Substitutions in a minibinder against a Mov34/MPN/PAD-1 family protein

The target was a Mov34/MPN/PAD-1 family protein from Bacillales.

Target sequence: MLDHQYQLPSNHFLKITLNSYQVMKSFIQLEKNSCEAGGILVGRVLDESNNFIIDDVSSPMPTDHRRRNHFYRHPNGHQDFFDKKWGESKNTCFYLGEWHTHPEPSPYPSHIDFQTWRRLLKFPTQNISVLFFIILGTSQMKIWQGTNNNGAIRIELVAASKIDA

Starting binder sequence: MTELRRQAILSRHLLPLFFLIDDYEYKKKENGDGDDDEDEEEELDRIVEARLKRLLAAYEAEVEEEEEEEEQ

A model of the two together, with the target as the first chain:
Amino acid sequence: MLDHQYQLPSNHFLKITLNSYQVMKSFIQLEKNSCEAGGILVGRVLDESNNFIIDDVSSPMPTDHRRRNHFYRHPNGHQDFFDKKWGESKNTCFYLGEWHTHPEPSPYPSHIDFQTWRRLLKFPTQNISVLFFIILGTSQMKIWQGTNNNGAIRIELVAASKIDA
Amino acid sequence: MTELRRQAILSRHLLPLFFLIDDYEYKKKENGDGDDDEDEEEELDRIVEARLKRLLAAYEAEVEEEEEEEEQ
Repeated sequence: MLDHQYQLPSNHFLKITLNSYQVMKSFIQLEKNSCEAGGILVGRVLDESNNFIIDDVSSPMPTDHRRRNHFYRHPNGHQDFFDKKWGESKNTCFYLGEWHTHPEPSPYPSHIDFQTWRRLLKFPTQNISVLFFIILGTSQMKIWQGTNNNGAIRIELVAASKIDA
Repeated sequence: MTELRRQAILSRHLLPLFFLIDDYEYKKKENGDGDDDEDEEEELDRIVEARLKRLLAAYEAEVEEEEEEEEQ
């Protein structure tokens, strides 16, 4: 049994549940007309606040706008997804970041991806210390950890793994 | 209440801000205005800061309400 668990800095971990991994994998852009897909990451922060589990991810919805190289998450569906998970978790789950796909085998964040990530980290994070950003290419999944320590934003690649068949 | 609990409540209240940022970047790209000039970035920052202030006020009200319930 392969667990999707990744070592983070300072001997902590990020785990992605099998269900979350399979949802994201089902949207990788294998055909030339495949559109970019994405969603939000929802899960748990464990007692030491430096260990994370992505329990659920949202997926593309009818109201989303999708293109080969761009994905817009329309708020209504993805907000409803989070609110459902909030209730199911008895009001304890966290927004942990976002995921999306790229058409290249080994994904690299675009300028727009980095700009968006920096803004997500810039404004709300005096009280939220960590977000994760996941990009699935056709052959590799890559995960970045974003932090903001008193205005010092860091976005660090923490995992690069092959997507299994 | 614990700091972890505060952070969960905060993450919930800030989710609309994350969608606002996404929406702005999408609309900029969709309109073919790939230019990132300083005036457009400052305008986005002002919009986001104004929304953030409203969301933080809602967060603080929920925290205060939960702390009052715990005292009862």

All structures and binding outcomes here were computed, not measured.

1. D36G+E41Y left predicted binding about level with the running best, the starting design. Binder loop position 36 had no stable target contact either way. On helix 2, E41 had hydrogen-bonded to target Q115 and formed a salt bridge with target R119; tyrosine simply rested against R119, suggesting that those polar links were replaceable. Neither substitution was kept.

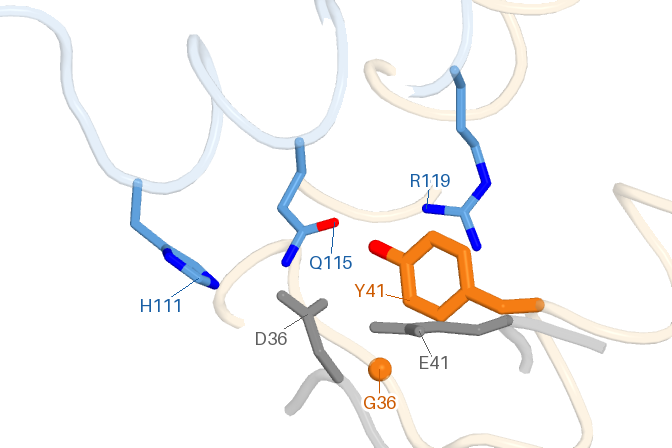
E41Y and D36G with target H111, Q115 and R119, showing old side chains gray, new ones orange and target residues blue. In every panel, a dashed line is a polar contact in that particular model; the description keeps to bonds found in a majority of the models.

2. After E41F, the binder was predicted to hold the target about as tightly as the running best did. Phenylalanine lay against target Q115 and R119, perhaps compensating for the lost polar bonds. The mutant was set aside.

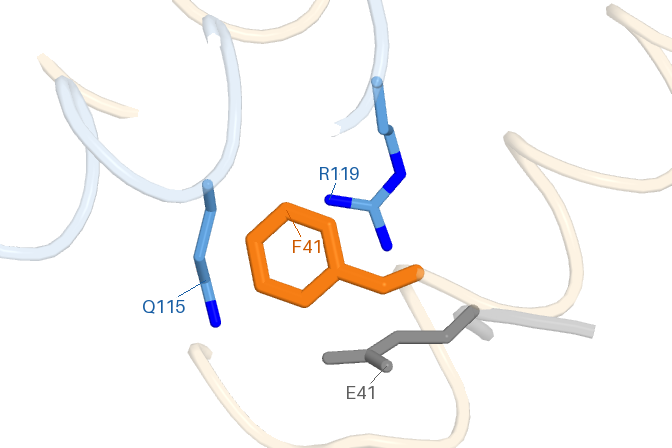
E41F with target Q115 and R119.

3. Following L4I, the modelled complex showed essentially unchanged binding. Near the start of binder helix 1, isoleucine still met target F94 but exchanged target V45 for D47. The site apparently accepted either branching pattern, and leucine stayed.

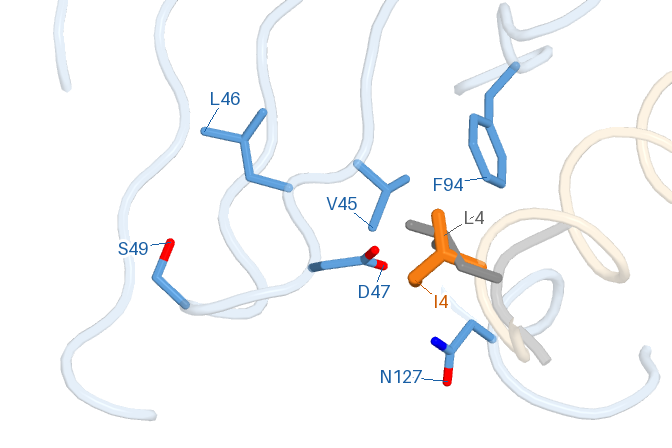
L4I with target V45, D47 and F94.

4. Predicted engagement of the target by S11Q+L44F remained much the same. On helix 1, glutamine gave up serine's hydrogen bond to the target Y95 backbone and touched target I128 instead. On helix 2, phenylalanine leaned on target R119 as leucine had. Neither was adopted.

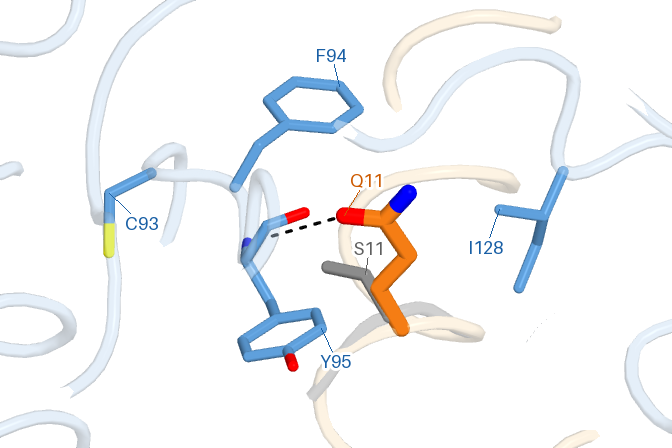
S11Q with target F94, Y95 and I128.

5. For L10Y+L52M, computed binding roughly matched the running best. Tyrosine on helix 1 kept leucine's contact with target I128 and also reached P124 and N127, while methionine on helix 2 preserved packing against target F123. The broader contact brought no evident benefit, and both leucines remained.

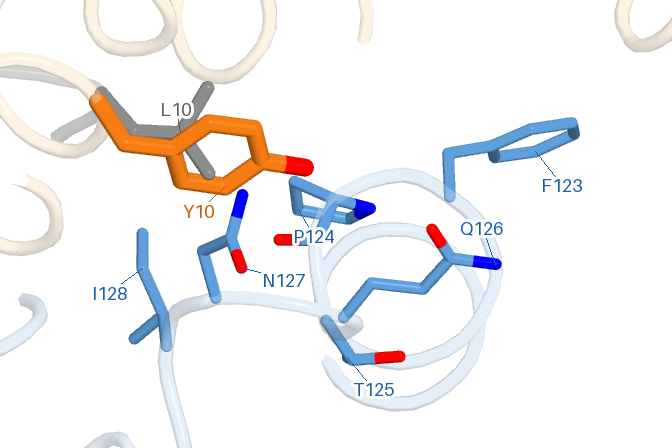
L10Y with target P124, N127 and I128.

6. After R5L+E25I, the binder's expected grip was about that of the running best. Both sites lay on helix 1. Leucine could not reproduce arginine's hydrogen bond to the target N91 backbone, and isoleucine traded a salt bridge with target R119 for packing against Q115 and T116. Losses and gains may have cancelled, and the pair was dropped.

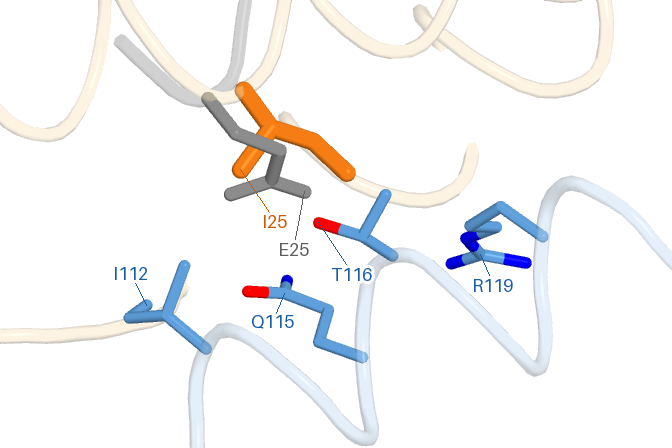
E25I with target Q115, T116 and R119.

7. Following Y26F, the complex showed no appreciable change in predicted binding. Either ring on helix 1 nestled against target H65, H70 and Y72, suggesting that the hydroxyl contributed little. Tyrosine was retained.

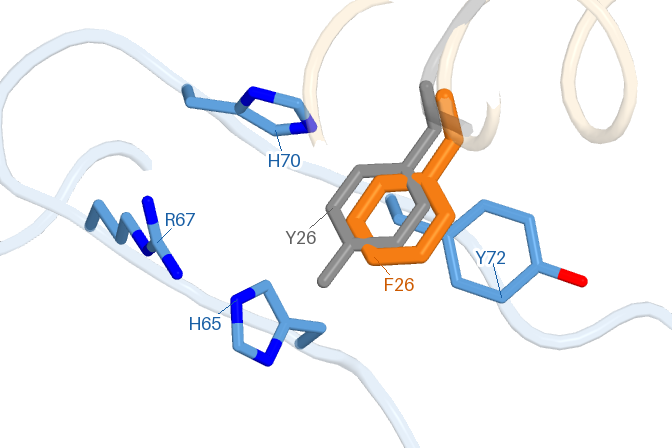
Y26F with target H65, H70 and Y72.

8. Modelled engagement by R5Q+E41R held about steady. Glutamine lost the hydrogen bond to the target N91 backbone. Arginine at binder position 41 lost the bonds to target Q115 and R119, only grazing the latter. Tolerance of this charge reversal again suggested a dispensable salt bridge. The starting design remained the running best.

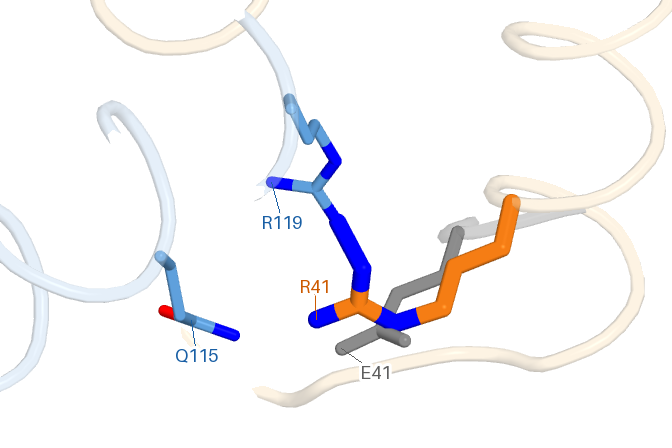
E41R with target Q115 and R119.

9. F18K improved predicted binding relative to the running best. In the middle of helix 1, phenylalanine had rested on target Y95 and L120. Lysine kept the L120 contact, lay along target T116 and E98, and formed a salt bridge with E98. Its hydrocarbon stem probably preserved useful packing while its charged tip paired with the acid, outweighing the nearby positive charge of target R73. This mutant became the running best.

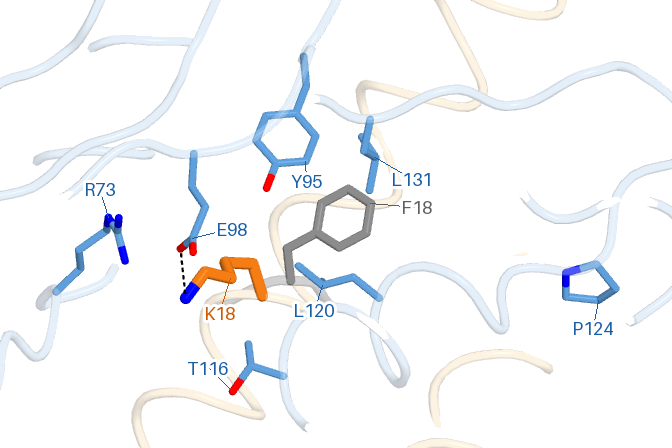
F18K with target R73, Y95, E98, T116 and L120.

10. After L4F+L14M, the binder was predicted to hold on more loosely than the running best. On helix 1, phenylalanine retained target V45 and F94 and added E48, whereas methionine kept target F123 but lost Y95 and L131. Poorer filling of that hydrophobic patch was a plausible cause, although neither substitution was tested alone. Both were discarded.

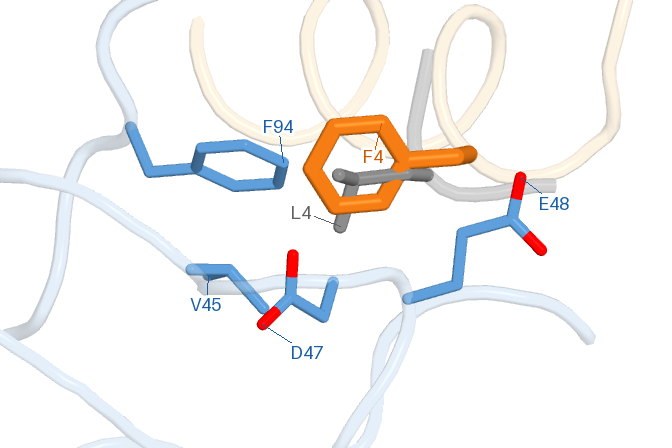
L4F with target V45, E48 and F94.

11. Following A8M+R12M, the complex showed severely impaired predicted binding. On helix 1, A8 had sat against target F94, and R12 against target F82 and W86. The mutant could not be placed reliably on the target, so its contacts offered no explanation. Crowding at the alanine site or loss of the positive charge might have contributed. The pair was rejected.

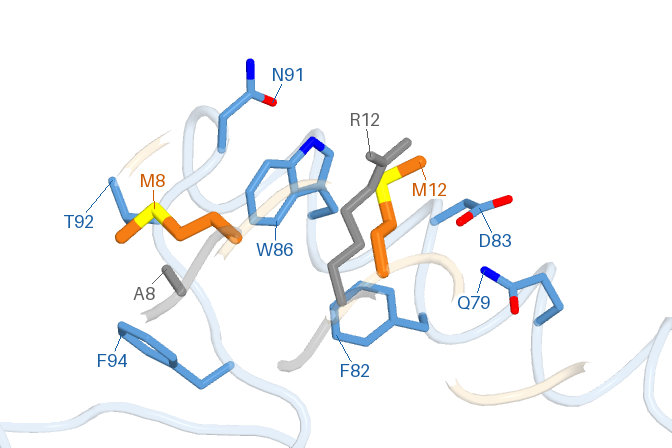
A8M and R12M with target F82, W86 and F94.

12. Computed engagement by S11N stayed near that of the running best. Asparagine preserved serine's packing and backbone hydrogen bond with target Y95 and also touched F94. The binder shifted, however, separating its E3 from target N127 and its L10 from target F123 while gaining contacts farther along helix 1. Serine stayed.

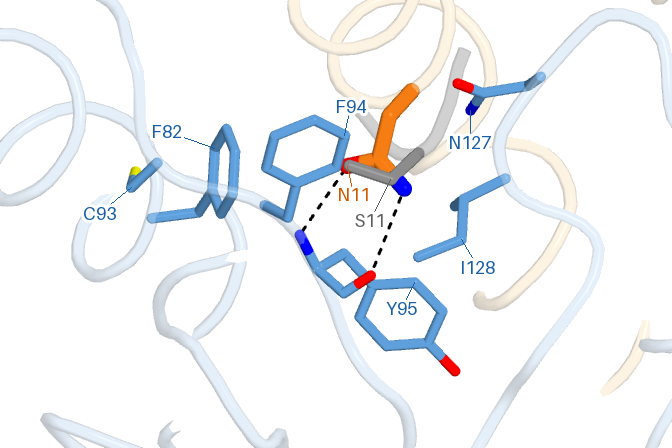
S11N with target F94, Y95 and N127.

13. I21W greatly weakened predicted binding relative to the running best. Isoleucine on helix 1 had fitted against target T116, R119 and L120, but tryptophan met only R119. Its rigid double ring was probably too bulky to settle against this target helix, and it was not kept.

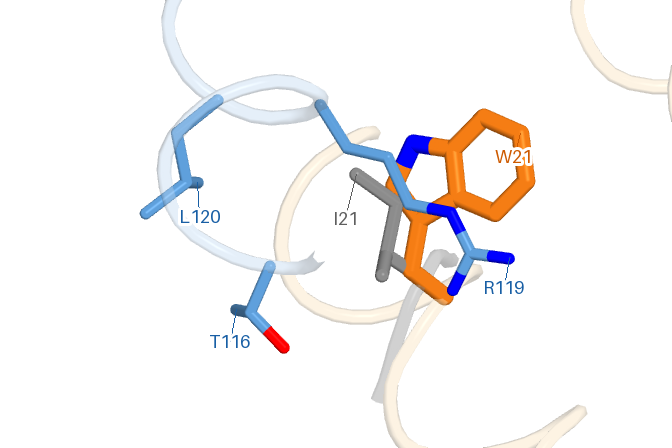
I21W with target T116, R119 and L120.

14. After Q7A+R12K, the binder was expected to hold the target more tightly than the running best did. On helix 1, alanine maintained glutamine's contact with target F94 and added I128, while lysine lay against target F82 and W86 as arginine had. A small nonpolar residue at position 7 may have allowed a closer fit, but the gain could not be assigned to either substitution. Both joined F18K in the running best.

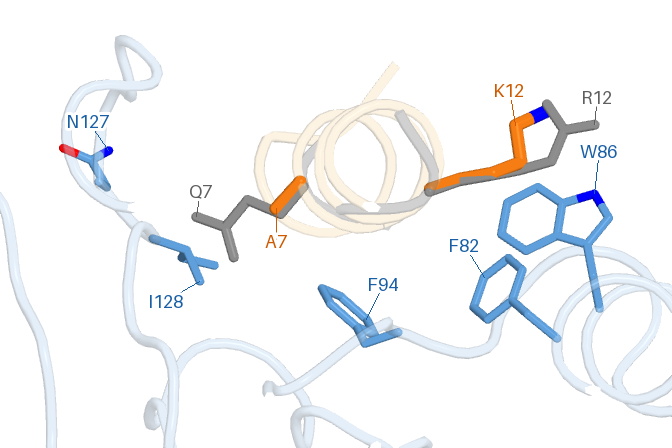
Q7A and R12K with target F82, W86, F94 and I128.

15. Following S11D, the modelled complex showed sharply impaired binding. Aspartate kept the hydrogen bond to the target Y95 backbone, but the binder moved, its A7 losing target I128 and its L14 losing target Y95 and F123. Similarly sized asparagine had shifted the previous running best without penalty, so a negative charge against target F94 and Y95 was the likelier problem. The mutant was discarded.

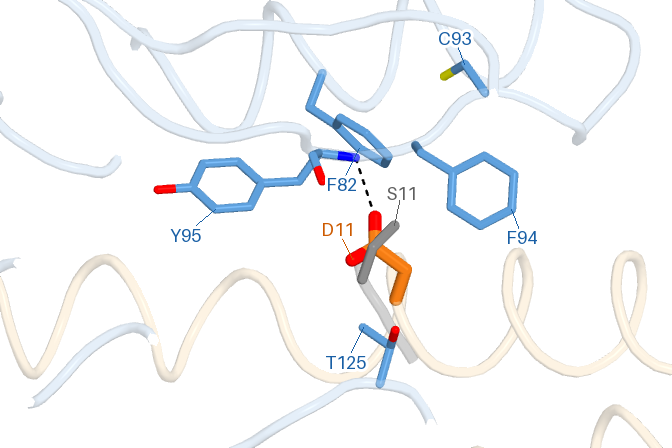
S11D with target F82, F94 and Y95.

16. Predicted engagement by F19L persisted almost unchanged. Phenylalanine on helix 1 had covered target P75, H78 and Q79, whereas leucine reached only Q79. A smaller hydrophobic side chain apparently sufficed, but was not adopted.

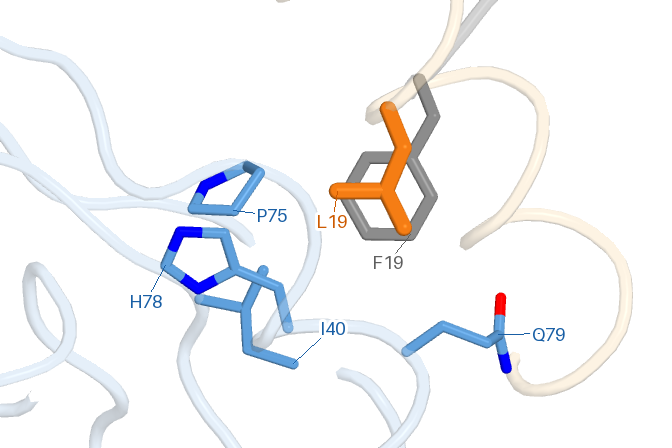
F19L with target P75, H78 and Q79.

17. F19R+E41I weakened computed binding relative to the running best. Arginine replaced the packing against target P75, H78 and Q79 with a hydrogen bond to N76, and isoleucine gave up the salt bridge to target R119. Binder K18 also lost its salt bridge to target E98. Earlier tolerance at position 41 pointed toward F19R as the cause without proving it. Neither was carried forward.

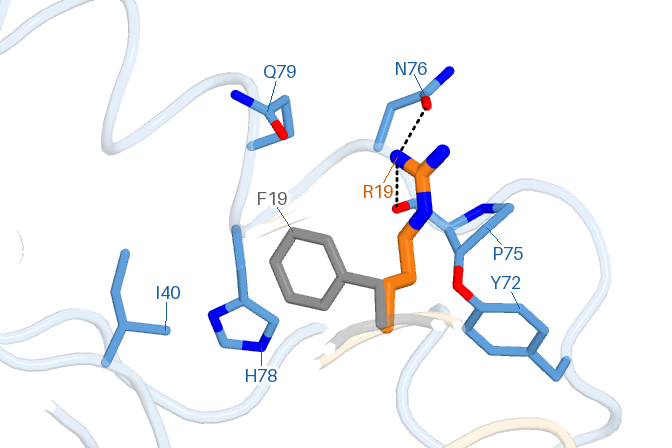
F19R with target P75, N76, H78 and Q79.

18. After I9H, the binder's predicted hold was far looser than that of the running best. Isoleucine on helix 1 had only brushed target W86; histidine packed against it, while binder R5 lost its hydrogen bond to the target N91 backbone and binder S11 its packing on target Y95. These modest changes did not readily explain so large a loss. Isoleucine stayed.

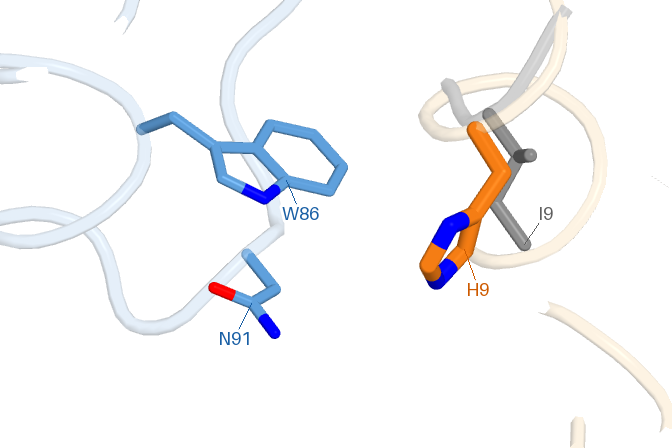
I9H with target W86 and N91.

The best design overall carried Q7A+R12K+F18K. It was predicted to bind better than the starting design, with a confidently modelled interface.

Final binder sequence: MTELRRAAILSKHLLPLKFLIDDYEYKKKENGDGDDDEDEEEELDRIVEARLKRLLAAYEAEVEEEEEEEEQ

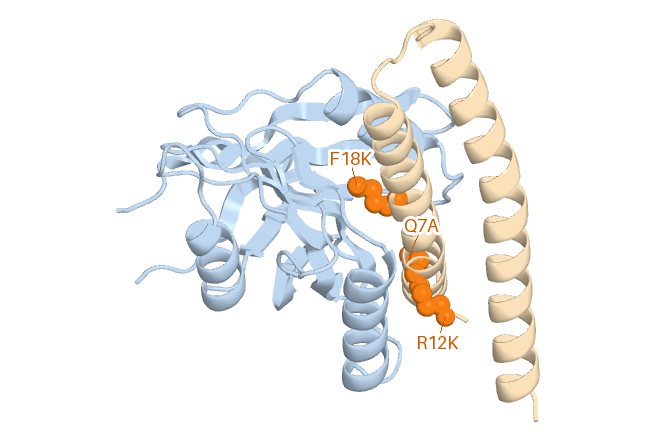
The final complex, with the target pale blue, the binder pale orange and side chains that differ from the start as orange spheres.

The predictions favored an interface carried mainly by binder helix 1. The clearest preference was for lysine at position 18, able to pack along target T116 and L120 and pair with E98. Alanine at 7 and lysine at 12 were favored together, facing target F94 and I128, and F82 and W86, respectively. Around them, the best binder retained small A8, aliphatic I9, L14 and I21, a neutral polar residue at 11, a hydrophobic one at 19 and an aromatic ring at 26. Helix 2 added contacts with target R119 and F123, although its position 41 accepted varied chemistry.

The predictions argued against aspartate at binder position 11, tryptophan at 21 and histidine at 9, and against the combinations L4F+L14M, A8M+R12M and F19R+E41I. Overall, they favored matching each site's space and charge over simply enlarging side chains to touch more of the target.